Client: The target is a DNA-binding protein with a winged helix-turn-helix domain, from Rheinheimera.

Target sequence: MINYEEFWLDVNQTKLKCKNNYLILDCWQNQLYIAGKYLRLNEIQKRLFACLLKNVTRKSDLFNYLWFDCPQQNPSNSYHQLLHQIRGLCRDNNLPCLLLTFPAYGVRLDIEAVESIAVRSETGGKVA

Starting binder: GPTQDEMLENIIEQAFDSIKNGKKEEKLKEILEKHSDYDEDEGDDELFEKLYEDLKEFLKEIQ

Predicted structure:
């Protein structure tokens, strides 16, 4: 059985990064750094990104990590609302969708989308 | 029999177990994008069948 309190105690003191450091999640301050921007996240949004960066991607596992301390009456509905919020966050900040959804199974971080943002950021500043 | 959700979860899990390189993951992503009109909360039988058939064909190709 996973000790979710201990897991978040440890993770909340860290910064998590994708393999190429193009996306950095500050788990202490609930900020996502990407494409030269800092995006403020609420607690559950931060937990989602932290899970995805640690390869927790199955829906049933995510429900436990996200809401161990705040039981949801309808976890599936809360999960879909959360994904909708992230998609909105991406649109509002002119980012491609960072989520790759696998129906019924779960969700992953879309590594190709993260990498495409990094390439644009590096070349856009130097081409002018 | 199994529900649509159980069938999708199972076949996607089998795909991940069988995928060994990034080219095959890209094909899986293309299938999911092609079927972006499928909504697991709606459970439309026709949309489900189209998605599930493409996933079955994909799984046969990579095994």

Consultant: All structures and binding effects here are computed rather than measured, and may be mistaken.

Client: How does D5F stack up against the starting design?

Consultant: Behind it in predicted binding. The binder's Asp5, in helix 1, rests against the target's Ala104, and phenylalanine does the same, so the ring finds no new partner. The binder's Glu40 and Asp41 also stop packing against the target's His80.

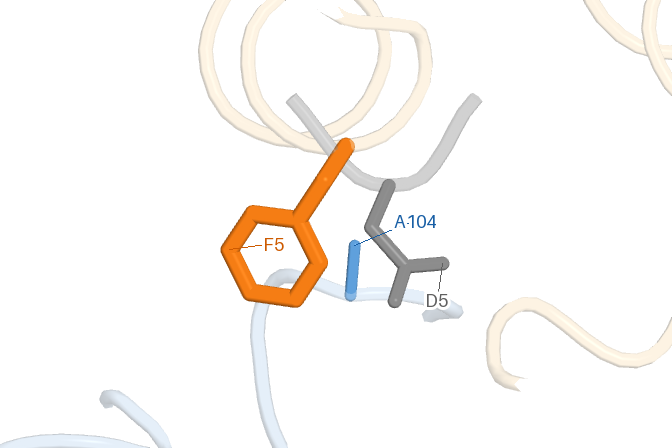
D5F beside the target's Ala104, with the old side chain in gray, the new one in orange and target residues in blue. In every panel, a dashed line is a polar contact in that particular model; the text goes by what most predictions agree on, which may be fewer bonds.

Client: Evaluate D41F: better binder, worse or equivalent?

Consultant: Far worse, as modelled. The binder's loop residue Asp41 hydrogen-bonds to the target's His80. Phenylalanine cannot make that bond, which may be why no reliable complex emerges.

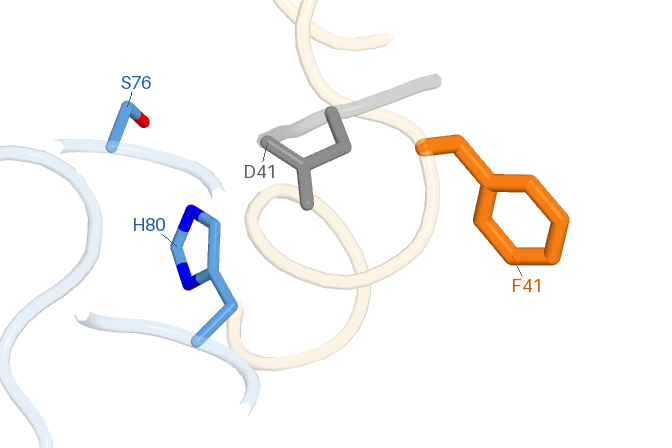
D41F with the target's Ser76 and His80.

Client: Do E9L and E13R together improve binding?

Consultant: No, predicted binding declines. These helix 1 glutamates form salt bridges with the target's Arg58. Leucine removes one negative charge and arginine reverses the other, plausibly repelling Arg58, but the binder's placement is uncertain and neither can be blamed alone.

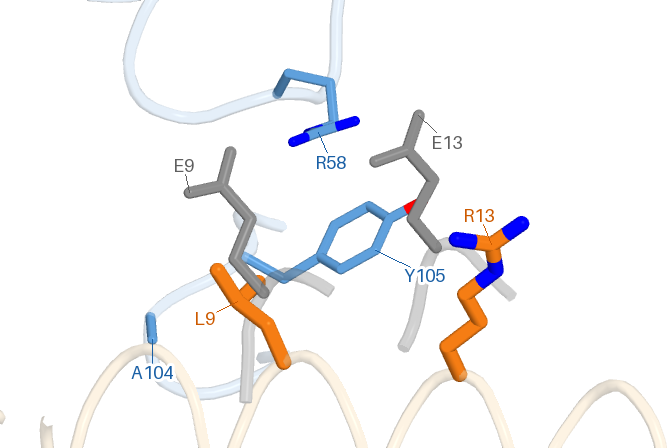
E9L and E13R with the target's Arg58, Ala104 and Tyr105.

Client: With E9Q alone, would binding stay the same?

Consultant: No, it is predicted to increase. The binder's Glu9 pairs with the target's Arg58 and lies against Tyr105. Glutamine instead nestles against the target's Ala104 and hydrogen-bonds to its backbone, perhaps because an amide can donate a bond where a carboxylate cannot. The binder's Leu8 also reaches Ala104, and its Asp41 gains a bond to the target's Ser76. This becomes the best design so far.

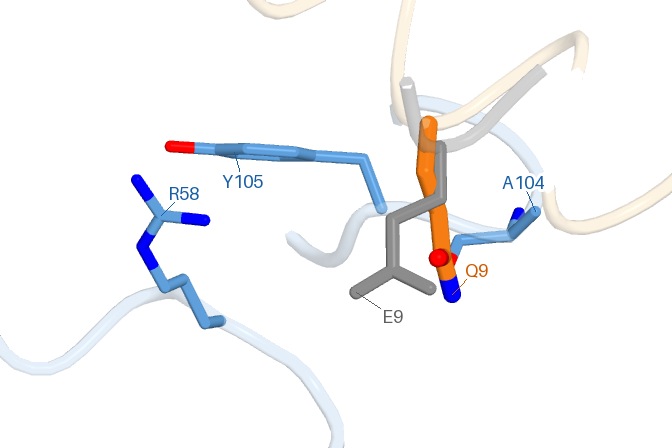
E9Q with the target's Arg58, Ala104 and Tyr105.

Client: Does D5M hurt binding?

Consultant: Yes, according to the prediction. Methionine touches the target's Ala104 just as aspartate does, so the contacts don't explain the loss.

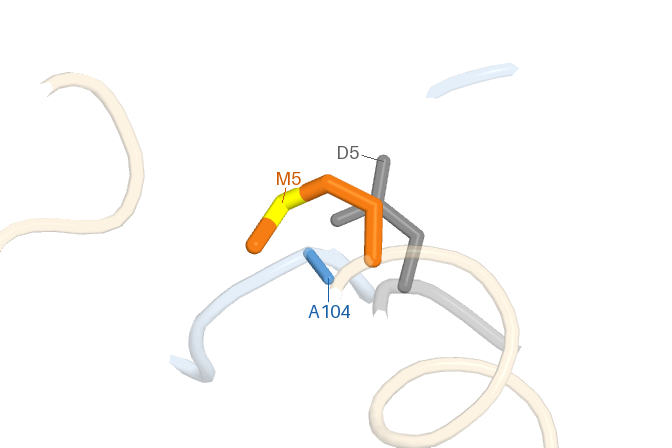
D5M beside the target's Ala104.

Client: Are L32Y and E40Q worth making?

Consultant: Probably not; binding is predicted to fall sharply, with no dependable binding arrangement. The binder's Leu32, in helix 2, packs against the target's Phe102. Its loop residue Glu40 forms a salt bridge with the target's Lys59, touches His80 and Pro103, and hydrogen-bonds to the Ala104 backbone. Tyrosine's bulk or the lost charge could be responsible.

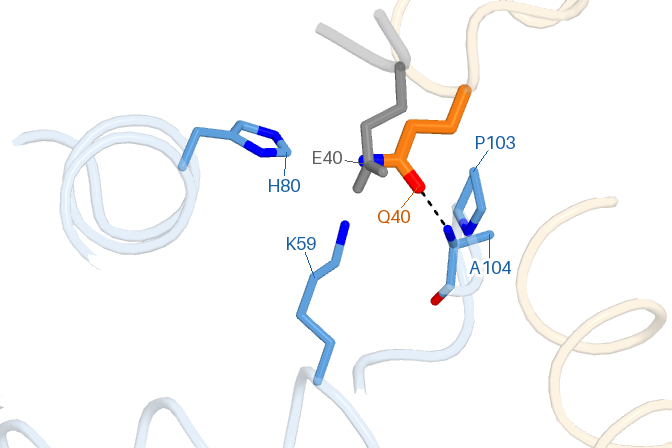
E40Q with the target's Lys59, His80, Pro103 and Ala104.

Client: How does D44Y compare with the best design so far?

Consultant: Far behind in the predictions, which cannot place it with confidence. The binder's Asp44 sits in a loop without lasting target contact, so no lost interaction accounts for this.

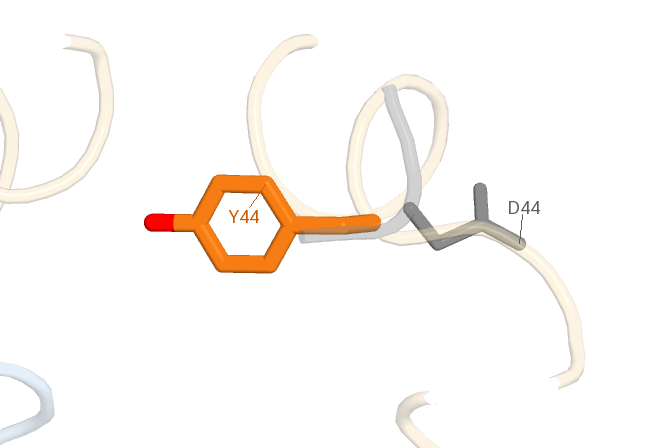
D44Y laid onto the earlier design's pose, with no target residue close enough to draw.

Client: Evaluate D5N, L28M and E40P together.

Consultant: A worse binder, as computed. The binder's Asn5 still meets the target's Ala104, and Met28 in helix 2 keeps leucine's contact with the target's Phe102. Proline at 40 retains only the target's Pro103, giving up the Lys59 salt bridge and the backbone bond. That is the likeliest cost, though it isn't isolated.

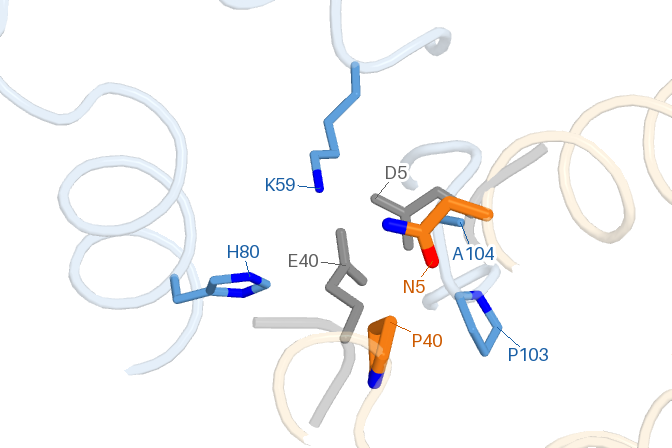
E40P and D5N with the target's Lys59, His80, Pro103 and Ala104.

Client: Do D5T, E13H and E40V improve binding?

Consultant: No, expected binding drops steeply, and no convincing complex forms. Besides changing the residue next to the target's Ala104, this removes the acids that pair with its Arg58 and Lys59. Histidine and valine probably cannot replace that attraction.

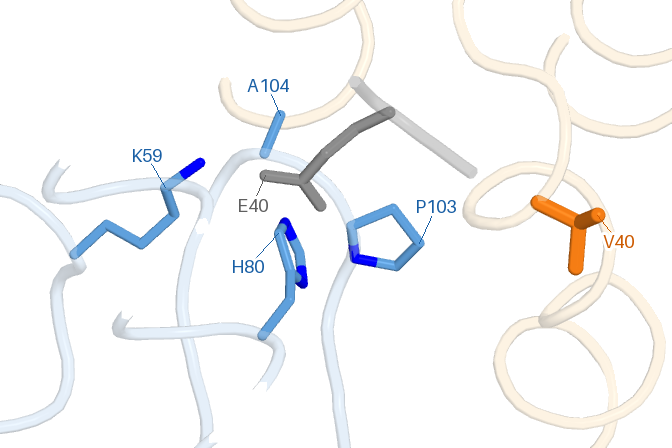
E40V laid onto the earlier design's pose, with the target's Lys59, His80, Pro103 and Ala104.

Client: With I12M, K29L and E40M, would binding stay the same?

Consultant: No, a large decrease is predicted, and the binder's position is unresolved. Its Ile12, in helix 1, packs against the target's Phe102 and Tyr105. Its Lys29, in helix 2, lies along the target's Leu100 and pairs with Asp110. Uncharged side chains at 29 and 40 cannot form salt bridges, which may matter more than the swap at 12.

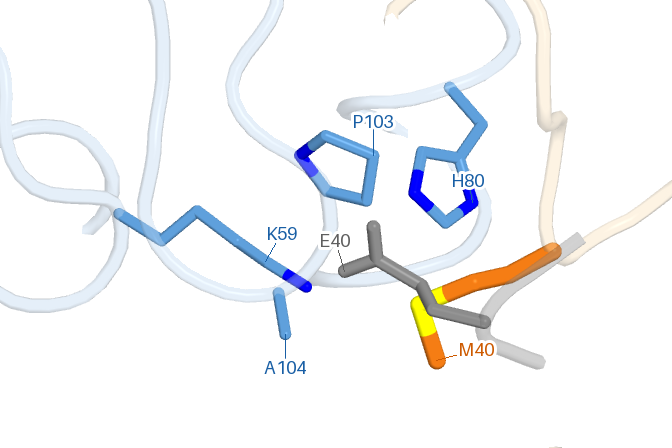
E40M with the target's Lys59, His80, Pro103 and Ala104.

Client: Do L32K and E40F hurt binding?

Consultant: Yes, badly in the model, which finds no trustworthy fit. Lysine puts a charge where leucine covers the target's nonpolar Phe102, and phenylalanine removes the partner for its Lys59. Either could be costly.

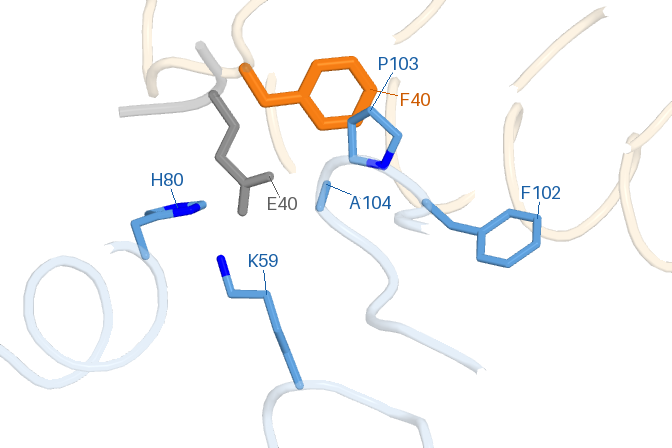
E40F laid onto the earlier design's pose, with the target's Lys59, His80, Phe102, Pro103 and Ala104.

Client: Are K29R and L32A worthwhile?

Consultant: Probably not; weaker binding is expected. The binder's Arg29 keeps the target's Leu100 and Asp110 and adds a salt bridge to Glu112. Its Ala32 touches the target's Leu100 and Phe102, but presumably fills the space less well than leucine. The binder's Leu8 also leaves the target's Ala104, and the bond to Ser76 goes.

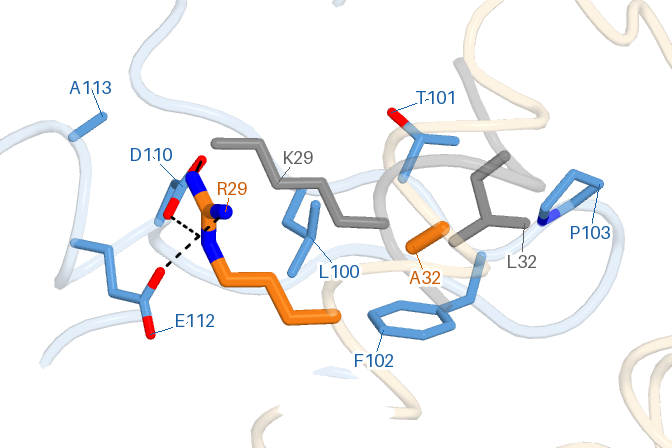
K29R and L32A with target residues including Leu100, Phe102, Asp110 and Glu112.

Client: How do E25S and D45Q stack up?

Consultant: Ahead in predicted binding, so both carry forward. Neither the binder's Glu25 in helix 2 nor its Asp45 in helix 3 has a lasting target contact in the preceding design. Ser25 just grazes the target's Glu112, and Gln45 stays clear. Removing negative charge near Glu112 may help, but the substitutions aren't separated.

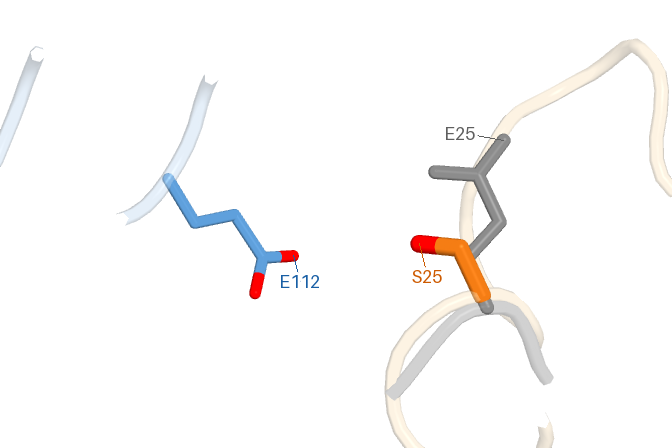
E25S beside the target's Glu112.

Client: Evaluate D5T, G43K and L51Y.

Consultant: A better binder by prediction, and now the best design so far. The binder's Leu51, in helix 3, packs against the target's Pro103; tyrosine keeps that contact and adds a hydrogen bond to the Pro103 backbone. The binder's Thr5 only brushes the target's Ala104, and its loop residue Lys43 has no stable partner. Meanwhile the binder's Gln9 moves from the target's Ala104 to Arg58 and Tyr105, and its Lys29 gains a salt bridge to the target's Glu112. Tyrosine is a plausible contributor, though the gain belongs to the set.

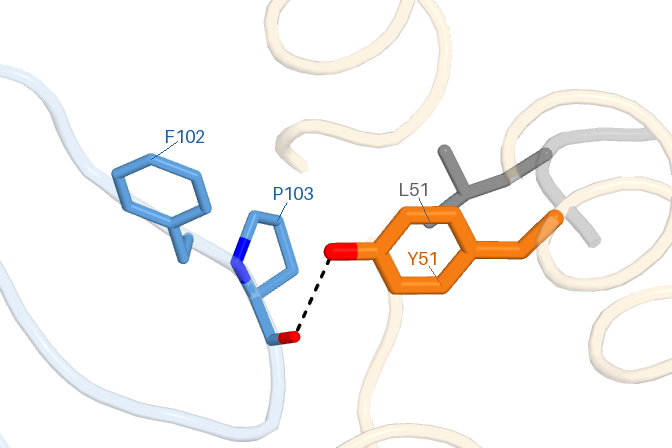
L51Y with the target's Phe102 and Pro103.

Client: Does K24E improve binding?

Consultant: No, modelled binding declines. Neither residue at this binder loop position holds on to the target, so the effect looks indirect. The binder's Phe16, in helix 1, loses the target's Tyr105, and its Leu28 loses Phe102, suggesting that the charge reversal shifts the helices.

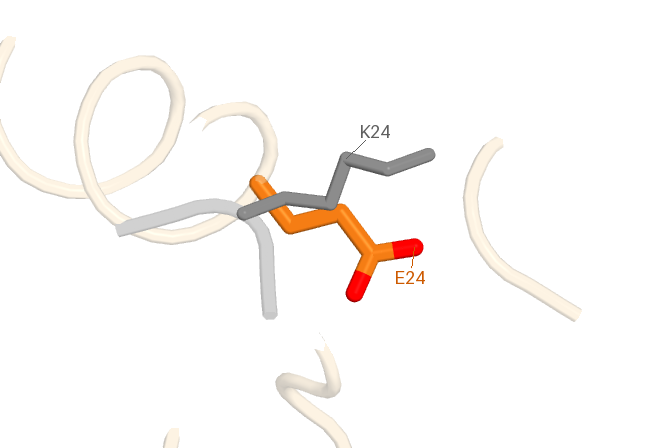
K24E, with no target residue close enough to draw.

Client: With I19T and Y51F, would binding stay the same?

Consultant: No, it is predicted to decrease greatly. The binder's Phe51 still packs against the target's Pro103 but lacks the hydroxyl for the backbone bond. Thr19, in helix 1, loses isoleucine's faint touch on the target's Arg108, and the binder's Phe16 and Leu28 slip as in the previous trial. This fits a useful hydroxyl at 51, without proving it.

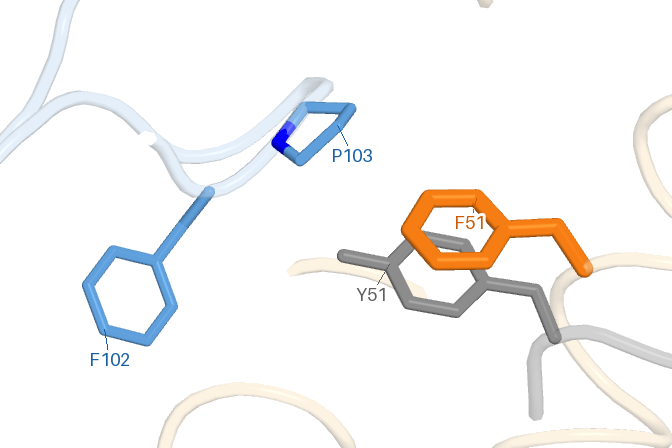
Y51F with the target's Phe102 and Pro103.

Client: Do S25Y and K29Y hurt binding?

Consultant: Yes, heavily, as computed. In the best design so far, the binder's Ser25 hydrogen-bonds to the target's Glu112, while Tyr25 makes no lasting contact. The binder's Tyr29 keeps the target's Leu100 and bonds to Glu112, but forfeits the salt bridges to Asp110 and Glu112. This acidic patch seems to prefer a positive charge.

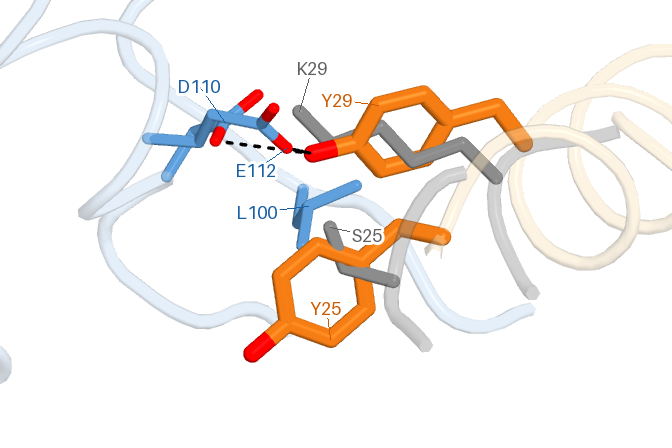
K29Y and S25Y with the target's Leu100, Asp110 and Glu112.

Client: Are F16Y, L32F and H35A worth it?

Consultant: Probably not; a large fall in binding is predicted. The binder's Tyr16 keeps the target's Phe102 and Arg108 but loses Tyr105. Its Phe32 trades the target's Leu100 for Pro103, which Ala35 in helix 2 also meets more closely than histidine does. The binder's Leu28 comes off the target's Phe102, so the larger side chains may crowd this cluster.

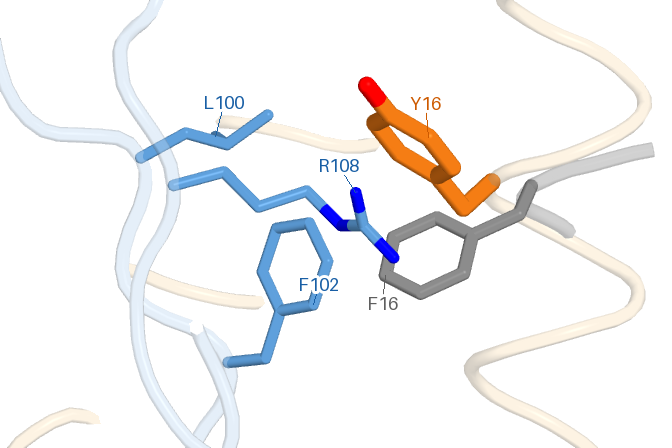
F16Y with the target's Leu100, Phe102 and Arg108, the old binder laid onto the new pose.

Client: Which design is best overall?

Consultant: The one carrying D5T, E9Q, E25S, G43K, D45Q and L51Y. It is predicted to bind far better than the start, with a confidently modelled interface.

Final binder: GPTQTEMLQNIIEQAFDSIKNGKKSEKLKEILEKHSDYDEDEKDQELFEKYYEDLKEFLKEIQ

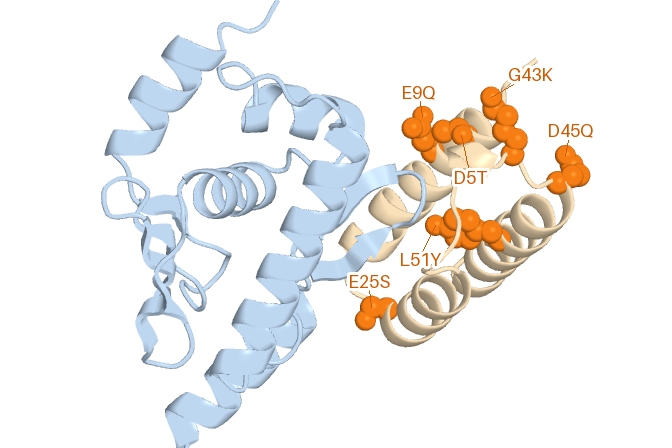
The final complex, with the target in pale blue, the binder in pale orange and side chains that differ from the start as orange spheres.

Client: What does this target want from a binder?

Consultant: The predictions favor a close-fitting nonpolar cluster, the binder's Ile12, Phe16, Leu28 and Leu32, over the target's Phe102 and neighboring Leu100 and Tyr105. The binder's Leu8 and Tyr38 cover the target's Pro103–Ala104 loop, and its Tyr51 offers that loop's backbone a hydroxyl.

Around this core, they favor complementary polar side chains: glutamine at 9 and glutamate at 13 for the target's Arg58, glutamate at 40 for Lys59, lysine at 29 for Asp110 and Glu112, and serine at 25 for Glu112.

They disfavor removing those salt bridges or changing the size or charge of Leu32, although that evidence comes from combined substitutions. Single substitutions argue against phenylalanine or methionine at 5, phenylalanine at 41, tyrosine at 44 and glutamate at 24, so even binder positions away from the target need care.